# Design review: a nanobody against a Desulfovibrionaceae Hpt domain-containing protein

Target sequence: MTSAPILDTAFGLRCVAGNEMLYRKLLAKFMTQQGNVVAAVQQALNEGDAGQAHALIHTLKGVSASLGLIRLSETARDMDARFKAGGDMTPLLPRLAEHLNETLQRVAVFLRPEA

Starting nanobody: QVQLVESGGGLVQAGGSLRLSCAVSGRTLSEYVVGWFRQAPGKEREFVAGINGNSGSAYVADSAKGRFTISRDNAKNSVYLQMDSLKPEDTALYYCAAIVIDDDDYPLGGSLYSYWGQGTQVTVSS

Co-folded model of the target and the binder:
Amino acid sequence: MTSAPILDTAFGLRCVAGNEMLYRKLLAKFMTQQGNVVAAVQQALNEGDAGQAHALIHTLKGVSASLGLIRLSETARDMDARFKAGGDMTPLLPRLAEHLNETLQRVAVFLRPEA
Amino acid sequence: QVQLVESGGGLVQAGGSLRLSCAVSGRTLSEYVVGWFRQAPGKEREFVAGINGNSGSAYVADSAKGRFTISRDNAKNSVYLQMDSLKPEDTALYYCAAIVIDDDDYPLGGSLYSYWGQGTQVTVSS
Repeated sequence: MTSAPILDTAFGLRCVAGNEMLYRKLLAKFMTQQGNVVAAVQQALNEGDAGQAHALIHTLKGVSASLGLIRLSETARDMDARFKAGGDMTPLLPRLAEHLNETLQRVAVFLRPEA
Repeated sequence: QVQLVESGGGLVQAGGSLRLSCAVSGRTLSEYVVGWFRQAPGKEREFVAGINGNSGSAYVADSAKGRFTISRDNAKNSVYLQMDSLKPEDTALYYCAAIVIDDDDYPLGGSLYSYWGQGTQVTVSS
């Protein structure tokens, strides 16, 4: 069993041309803007708005991949692909929640100032 | 607001070269990270190269390393992608895109980059 890394900072830095201050700002924005995305997806599905649920997943996929949040982006990609194939994303929500929680914890550690 | 206009695409034989340009308006190039992305038919859009408009630091994706060079000209408010040793698999629609470095109100959308050009087609024949 092989797990993708939770946070690949070398990859994420390449996407911002090595600007570490910008990279850290974008990770902080991810925490605040995407930190509740699983709840938002669940609410959209409960309201019968599969299109909104998919839009949220599609956004998460793009942002997480670019920031080097690899494990999370792979789950979002699987959910996006499942929706595009006409399937229901609901069975993947528990895994997304697990990977989101792991990701938020790792990013929070990365963003902490040095002692 | 911010506008990005790509140019320089076209048809070229394998092994040939093209230079893409991205003209940035609305703000000074030094306020941005500018990236080049490409999307081939049936494939996901992928990062090709990026440059910090302020510092000039540049990064090139592994698929283009050694063949593509990104540069900038702050006087012309433009970014360039020099593409050498082109292969048929480089055929794609090429986009430039930008992130404002110091925009604390910038929302994360479906992509890290919030401003996009319309794209310029590059076709490499074998």

The site comprised helical target residues within Arg14–Gln34 and Thr59–Leu67, plus the Ala17–Asn19 loop. The nanobody's CDR2 lay against the loop, while CDR3 reached across the helices. Numbering is sequential along each chain, without an antibody scheme.

All structures and binding effects here are computed and would need confirming by experiment. Each candidate was built on, and compared with, the working design, the best so far.

## 1. Position 33

Changing valine 33 to proline in CDR1 was predicted to destabilize the complex, and was dropped. Valine had rested against target Val16 and Leu22, whereas the variant could not be placed reliably. Proline may have distorted the backbone or covered this hydrophobic patch poorly.

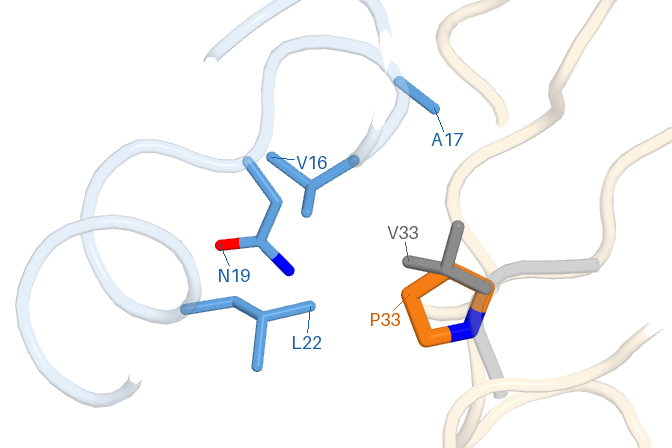
Valine 33 to proline near target Val16 and Leu22, with the old side chain gray, the new one orange and target residues blue. Each close-up shows one of several predicted models, with close polar atoms joined by dashes; only those that persist from model to model count as bonds in the text.

## 2. Position 50

With glycine 50 to asparagine in CDR2, computed binding went up. Glycine had only grazed target Ala17. Asparagine packed against it and hydrogen-bonded to the backbone of target Arg14 and Cys15, suggesting that a small amide suited this spot. This became the working design.

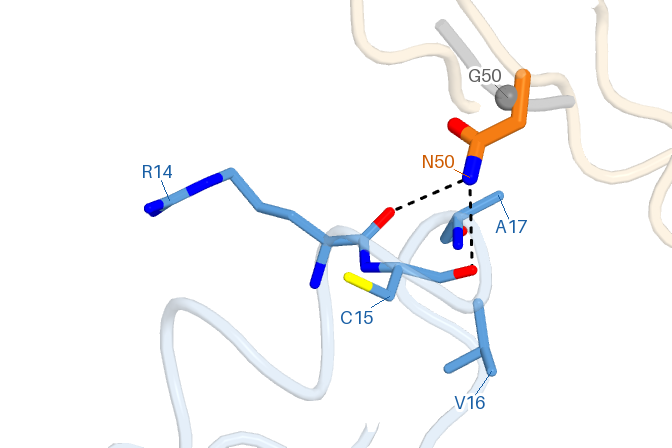
Glycine 50 to asparagine beside target Arg14, Cys15 and Ala17.

## 3. Positions 52 and 99

Asparagine 52 to leucine and isoleucine 99 to arginine were together expected to reduce affinity sharply. Asn52 had brushed target Ala17 and Asn19, and Ile99 had packed against target Leu22. No dependable binding arrangement emerged. Placing a charge against leucine was a plausible cause, though not isolated. Neither change was kept.

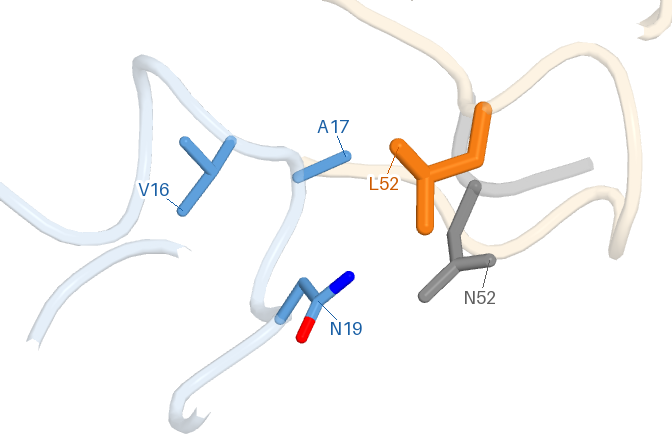
Asparagine 52 to leucine near target Ala17 and Asn19.

## 4. Positions 52 and 57

Asparagine 52 to aspartate with serine 57 to asparagine improved the modelled interface, and both were carried forward. Two glancing CDR2 contacts became hydrogen bonds: Asp52 to target Asn19, and Asn57 to the backbone of target Ala17. Either or both could have supplied the gain.

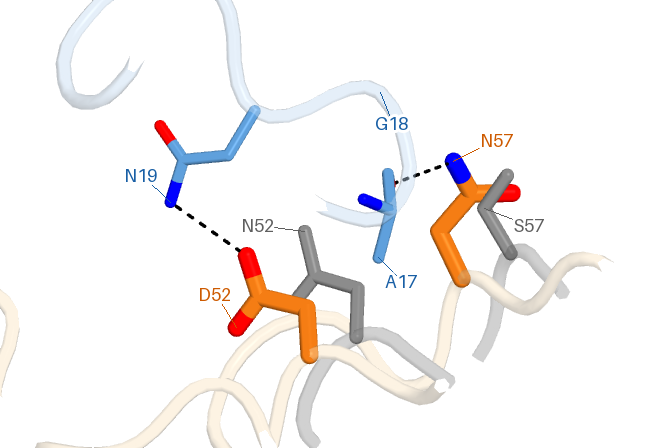
Asparagine 52 to aspartate and serine 57 to asparagine beside target Ala17, Gly18 and Asn19.

## 5. Positions 50 and 108

Asparagine 50 to phenylalanine plus leucine 108 to tyrosine sent computed binding steeply down, and the pair was discarded. Phenylalanine could not reproduce Asn50's hydrogen bonds, and Leu108 had nestled against target Lys29, Phe30 and Val63. Either ring may have been too bulky, but the variant's placement was too uncertain to tell.

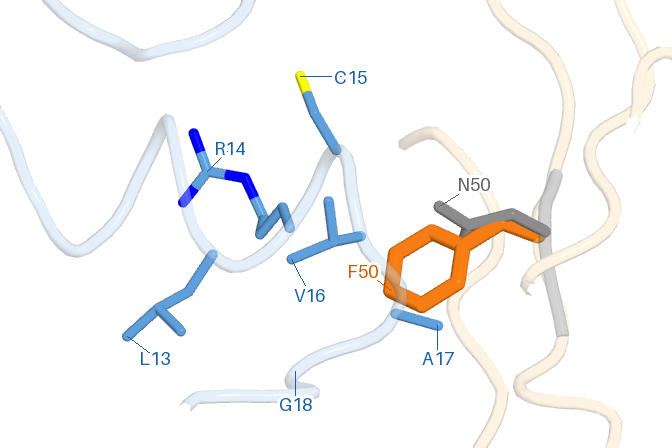
Asparagine 50 to phenylalanine, overlaid on the earlier pose, near target Arg14–Ala17.

## 6. Positions 108 and 113

The modelled interface deteriorated with leucine 108 to alanine and tyrosine 113 to tryptophan, so neither was retained. Alanine held no consistent contact, probably being too short to replace leucine. Tryptophan lost tyrosine's hydrogen bond to the target Cys15 backbone. The salt bridge from binder Asp102 to target Lys25 also disappeared.

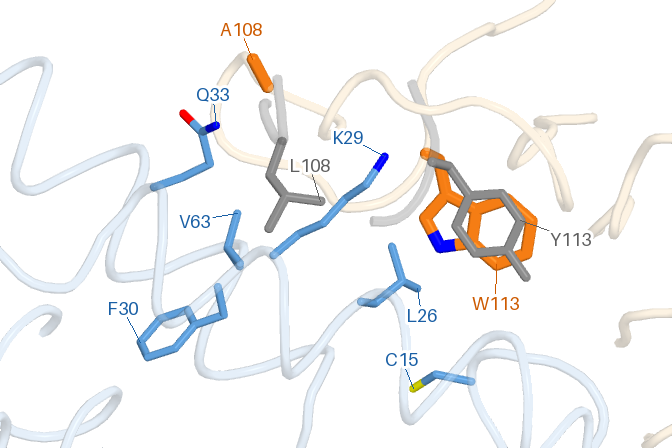
Leucine 108 to alanine and tyrosine 113 to tryptophan, with target Cys15, Lys29, Phe30 and Val63.

## 7. Position 59

Tyrosine 59 to phenylalanine left computed binding essentially unchanged. Both rings lay against target Arg14, Ala17 and Gly18, so the hydroxyl appeared dispensable. The working design kept tyrosine.

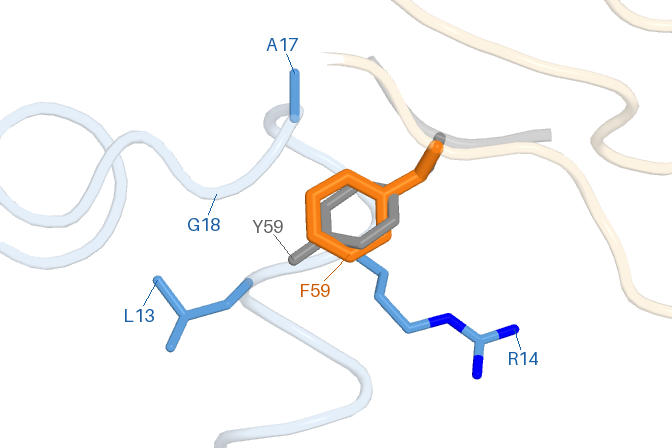
Tyrosine 59 to phenylalanine beside target Arg14, Ala17 and Gly18.

## 8. Positions 33 and 101

Valine 33 to glycine with isoleucine 101 to tyrosine was predicted to destabilize the complex severely, and was set aside. Both original side chains had covered target Leu22, and Ile101's backbone had hydrogen-bonded to target Lys25. The variant found no convincing fit, perhaps because one change left a gap while the other added bulk.

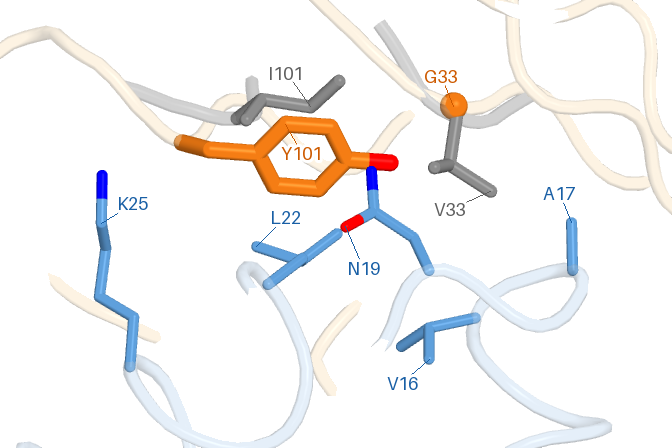
Valine 33 to glycine and isoleucine 101 to tyrosine, overlaid on the earlier pose, near target Val16, Leu22 and Lys25.

## 9. Positions 50 and 112

Asparagine 50 to glycine and leucine 112 to proline together made little difference to expected affinity, and were not adopted. Position 50 lost its hydrogen bonds, but proline kept leucine's contacts with target Ser66 and Leu67 and added Leu26. Binder Phe47 also gained contact with target Arg14, and binder Asp104 paired with target Lys25. These gains may have offset the loss.

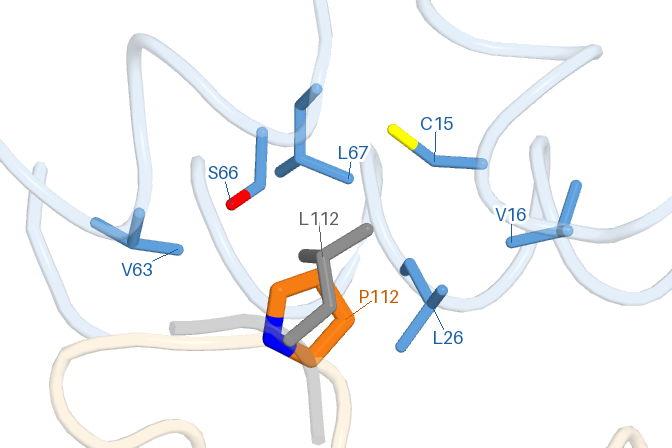
Leucine 112 to proline near target Leu26, Ser66 and Leu67.

## 10. Positions 52 and 106

Computed binding went down with aspartate 52 to asparagine and tyrosine 106 to isoleucine, and both were dropped. Position 52 lost its hydrogen bond to target Asn19, while position 106's backbone bond moved from target Lys29 to Gln33. The result was consistent with a preference for Asp52, without isolating it.

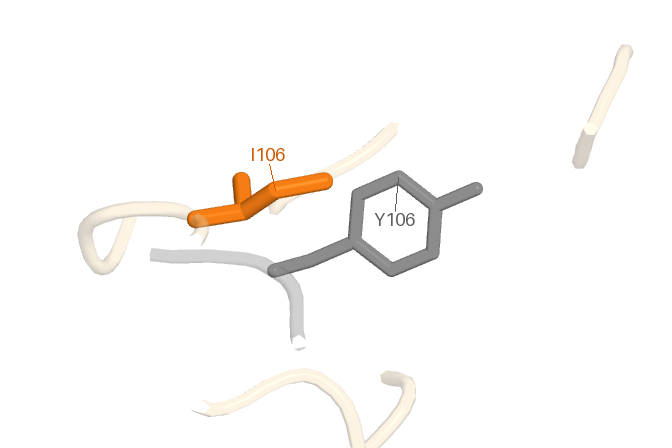
Tyrosine 106 to isoleucine, with no target residue close enough to draw.

## 11. Position 50

On its own, asparagine 50 to tryptophan was expected to reduce affinity greatly, so asparagine stayed. No trustworthy complex was obtained. Since glycine had been accommodated here, crowding against target Arg14–Ala17 seemed a likelier cause than lost hydrogen bonds alone.

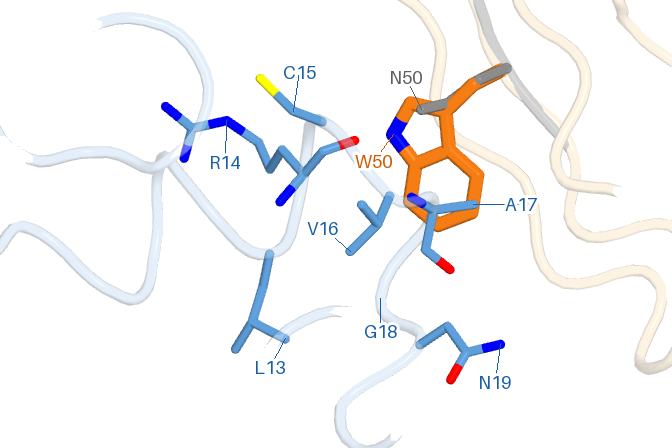
Asparagine 50 to tryptophan, overlaid on the earlier pose, near target Arg14–Ala17.

## 12. Positions 50 and 107

With asparagine 50 to phenylalanine and proline 107 to lysine, the modelled interface deteriorated, and the working design stood. Phenylalanine lost asparagine's bonds and made no lasting contact. Lysine, like proline, only skimmed target Gln33, so suspicion fell mainly on position 50.

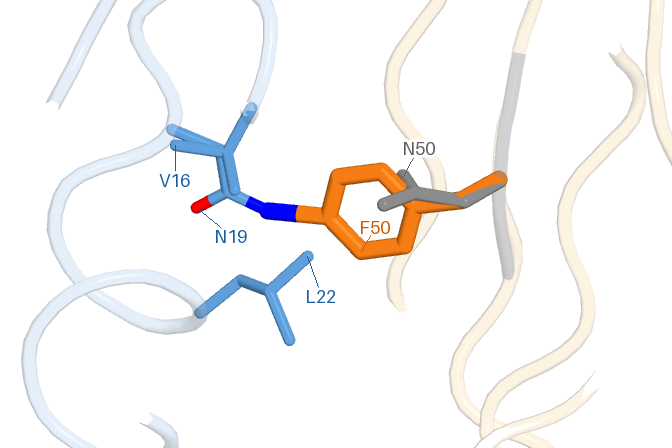
Asparagine 50 to phenylalanine, with the old binder overlaid on the new pose, near target Val16, Asn19 and Leu22.

## 13. Position 113

Tyrosine 113 to arginine brought a large drop in computed binding and was rejected. Tyrosine had hydrogen-bonded to the target Cys15 backbone, whereas the variant had no well-defined placement. Arginine can also donate hydrogen bonds, so tyrosine's shape and neutrality probably mattered too.

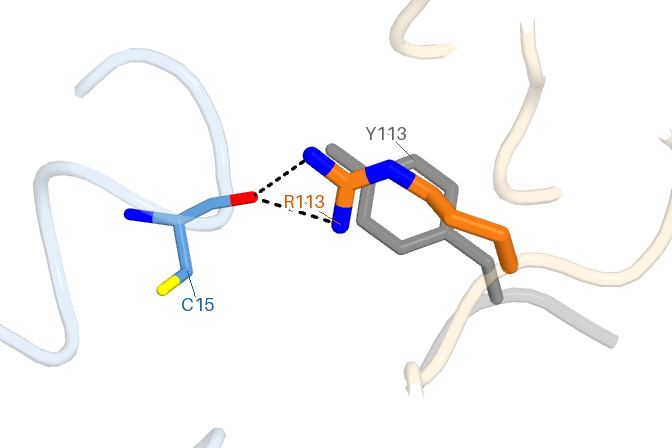
Tyrosine 113 to arginine beside target Cys15.

## 14. Positions 59 and 112

Tyrosine 59 to aspartate with leucine 112 to histidine was predicted to destabilize the complex strongly, and was not kept. Asp59 formed a salt bridge with target Arg14 but left Ala17 and Gly18. His112 traded target Leu67 for Leu26. Binder Val60 and Asp62 also gained bonds to target Arg14, and binder Asp104 to target Lys25. These polar gains apparently could not make up for lost nonpolar packing.

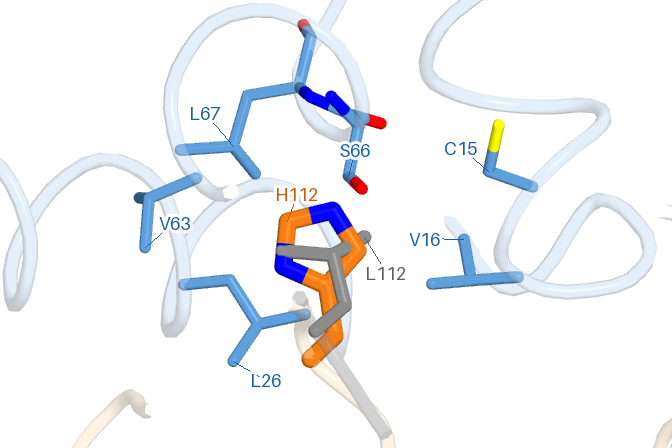
Leucine 112 to histidine near target Leu26, Ser66 and Leu67.

## 15. Positions 59 and 107

Tyrosine 59 to isoleucine and proline 107 to serine were expected to enhance affinity, and both entered the working design. Isoleucine retained target Arg14 and Ala17 but not Gly18, and serine remained marginal to target Gln33. Binder Asp103 lost its backbone bond to target Lys29. The contacts did not explain the gain.

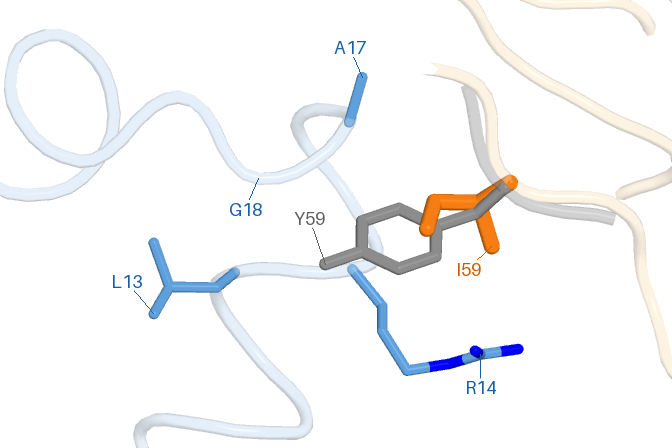
Tyrosine 59 to isoleucine beside target Arg14, Ala17 and Gly18.

## 16. Positions 109 and 110

Glycine 109 to threonine with glycine 110 to proline was predicted to stabilize the complex, and both were kept. The glycines had made only faint contacts. Thr109 stayed peripheral, but Pro110 packed against target Gly62 and hydrogen-bonded through its backbone to target Ser66. Binder Leu108 gained packing against target Gln33, while binder Leu112 lost target Leu26. Replacing two flexible glycines may also have steadied CDR3.

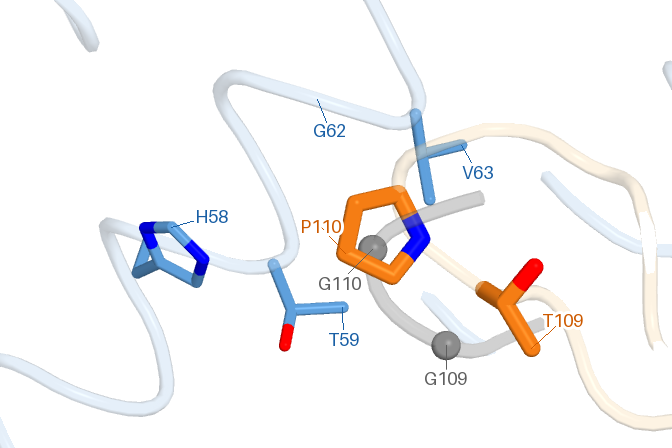
Glycine 109 to threonine and glycine 110 to proline near target Thr59, Gly62 and Val63.

## The resulting design

Best overall sequence: QVQLVESGGGLVQAGGSLRLSCAVSGRTLSEYVVGWFRQAPGKEREFVANIDGNSGNAIVADSAKGRFTISRDNAKNSVYLQMDSLKPEDTALYYCAAIVIDDDDYSLTPSLYSYWGQGTQVTVSS

Candidate 16 carried Asn50, Asp52, Asn57, Ile59, Ser107, Thr109 and Pro110. Its interface was modelled with confidence, and its computed binding was far above the starting nanobody's.

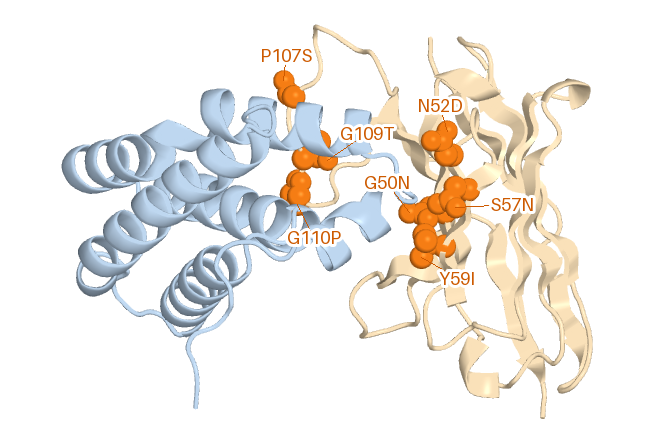
The final complex, with the target pale blue, the binder pale orange and side chains differing from the start as orange spheres.

## What the target wants

Along target Arg14–Asn19, the predictions favored short polar side chains at binder positions 50, 52 and 57, a hydrophobic one at 59, and Tyr113 bonded to the target Cys15 backbone.

On the helices, they favored aliphatic packing: binder Val33 and Ile99 against target Leu22, Leu108 against target Phe30 and Val63, and Leu112, or possibly proline, against target Leu67. Binder Pro110 suited the surface at target Gly62. Binder Asp102 complemented target Lys25, and backbone bonds from binder positions 104, 106 and 108 held target Lys29 and Gln33.

The predictions argued against aromatic rings at binder position 50, proline at 33 and arginine at 113. Less certainly, since these changes came in pairs, they disfavored charge at 59 or 99, stripping the side chain at 33, resizing Leu108 and trading nonpolar packing for salt bridges.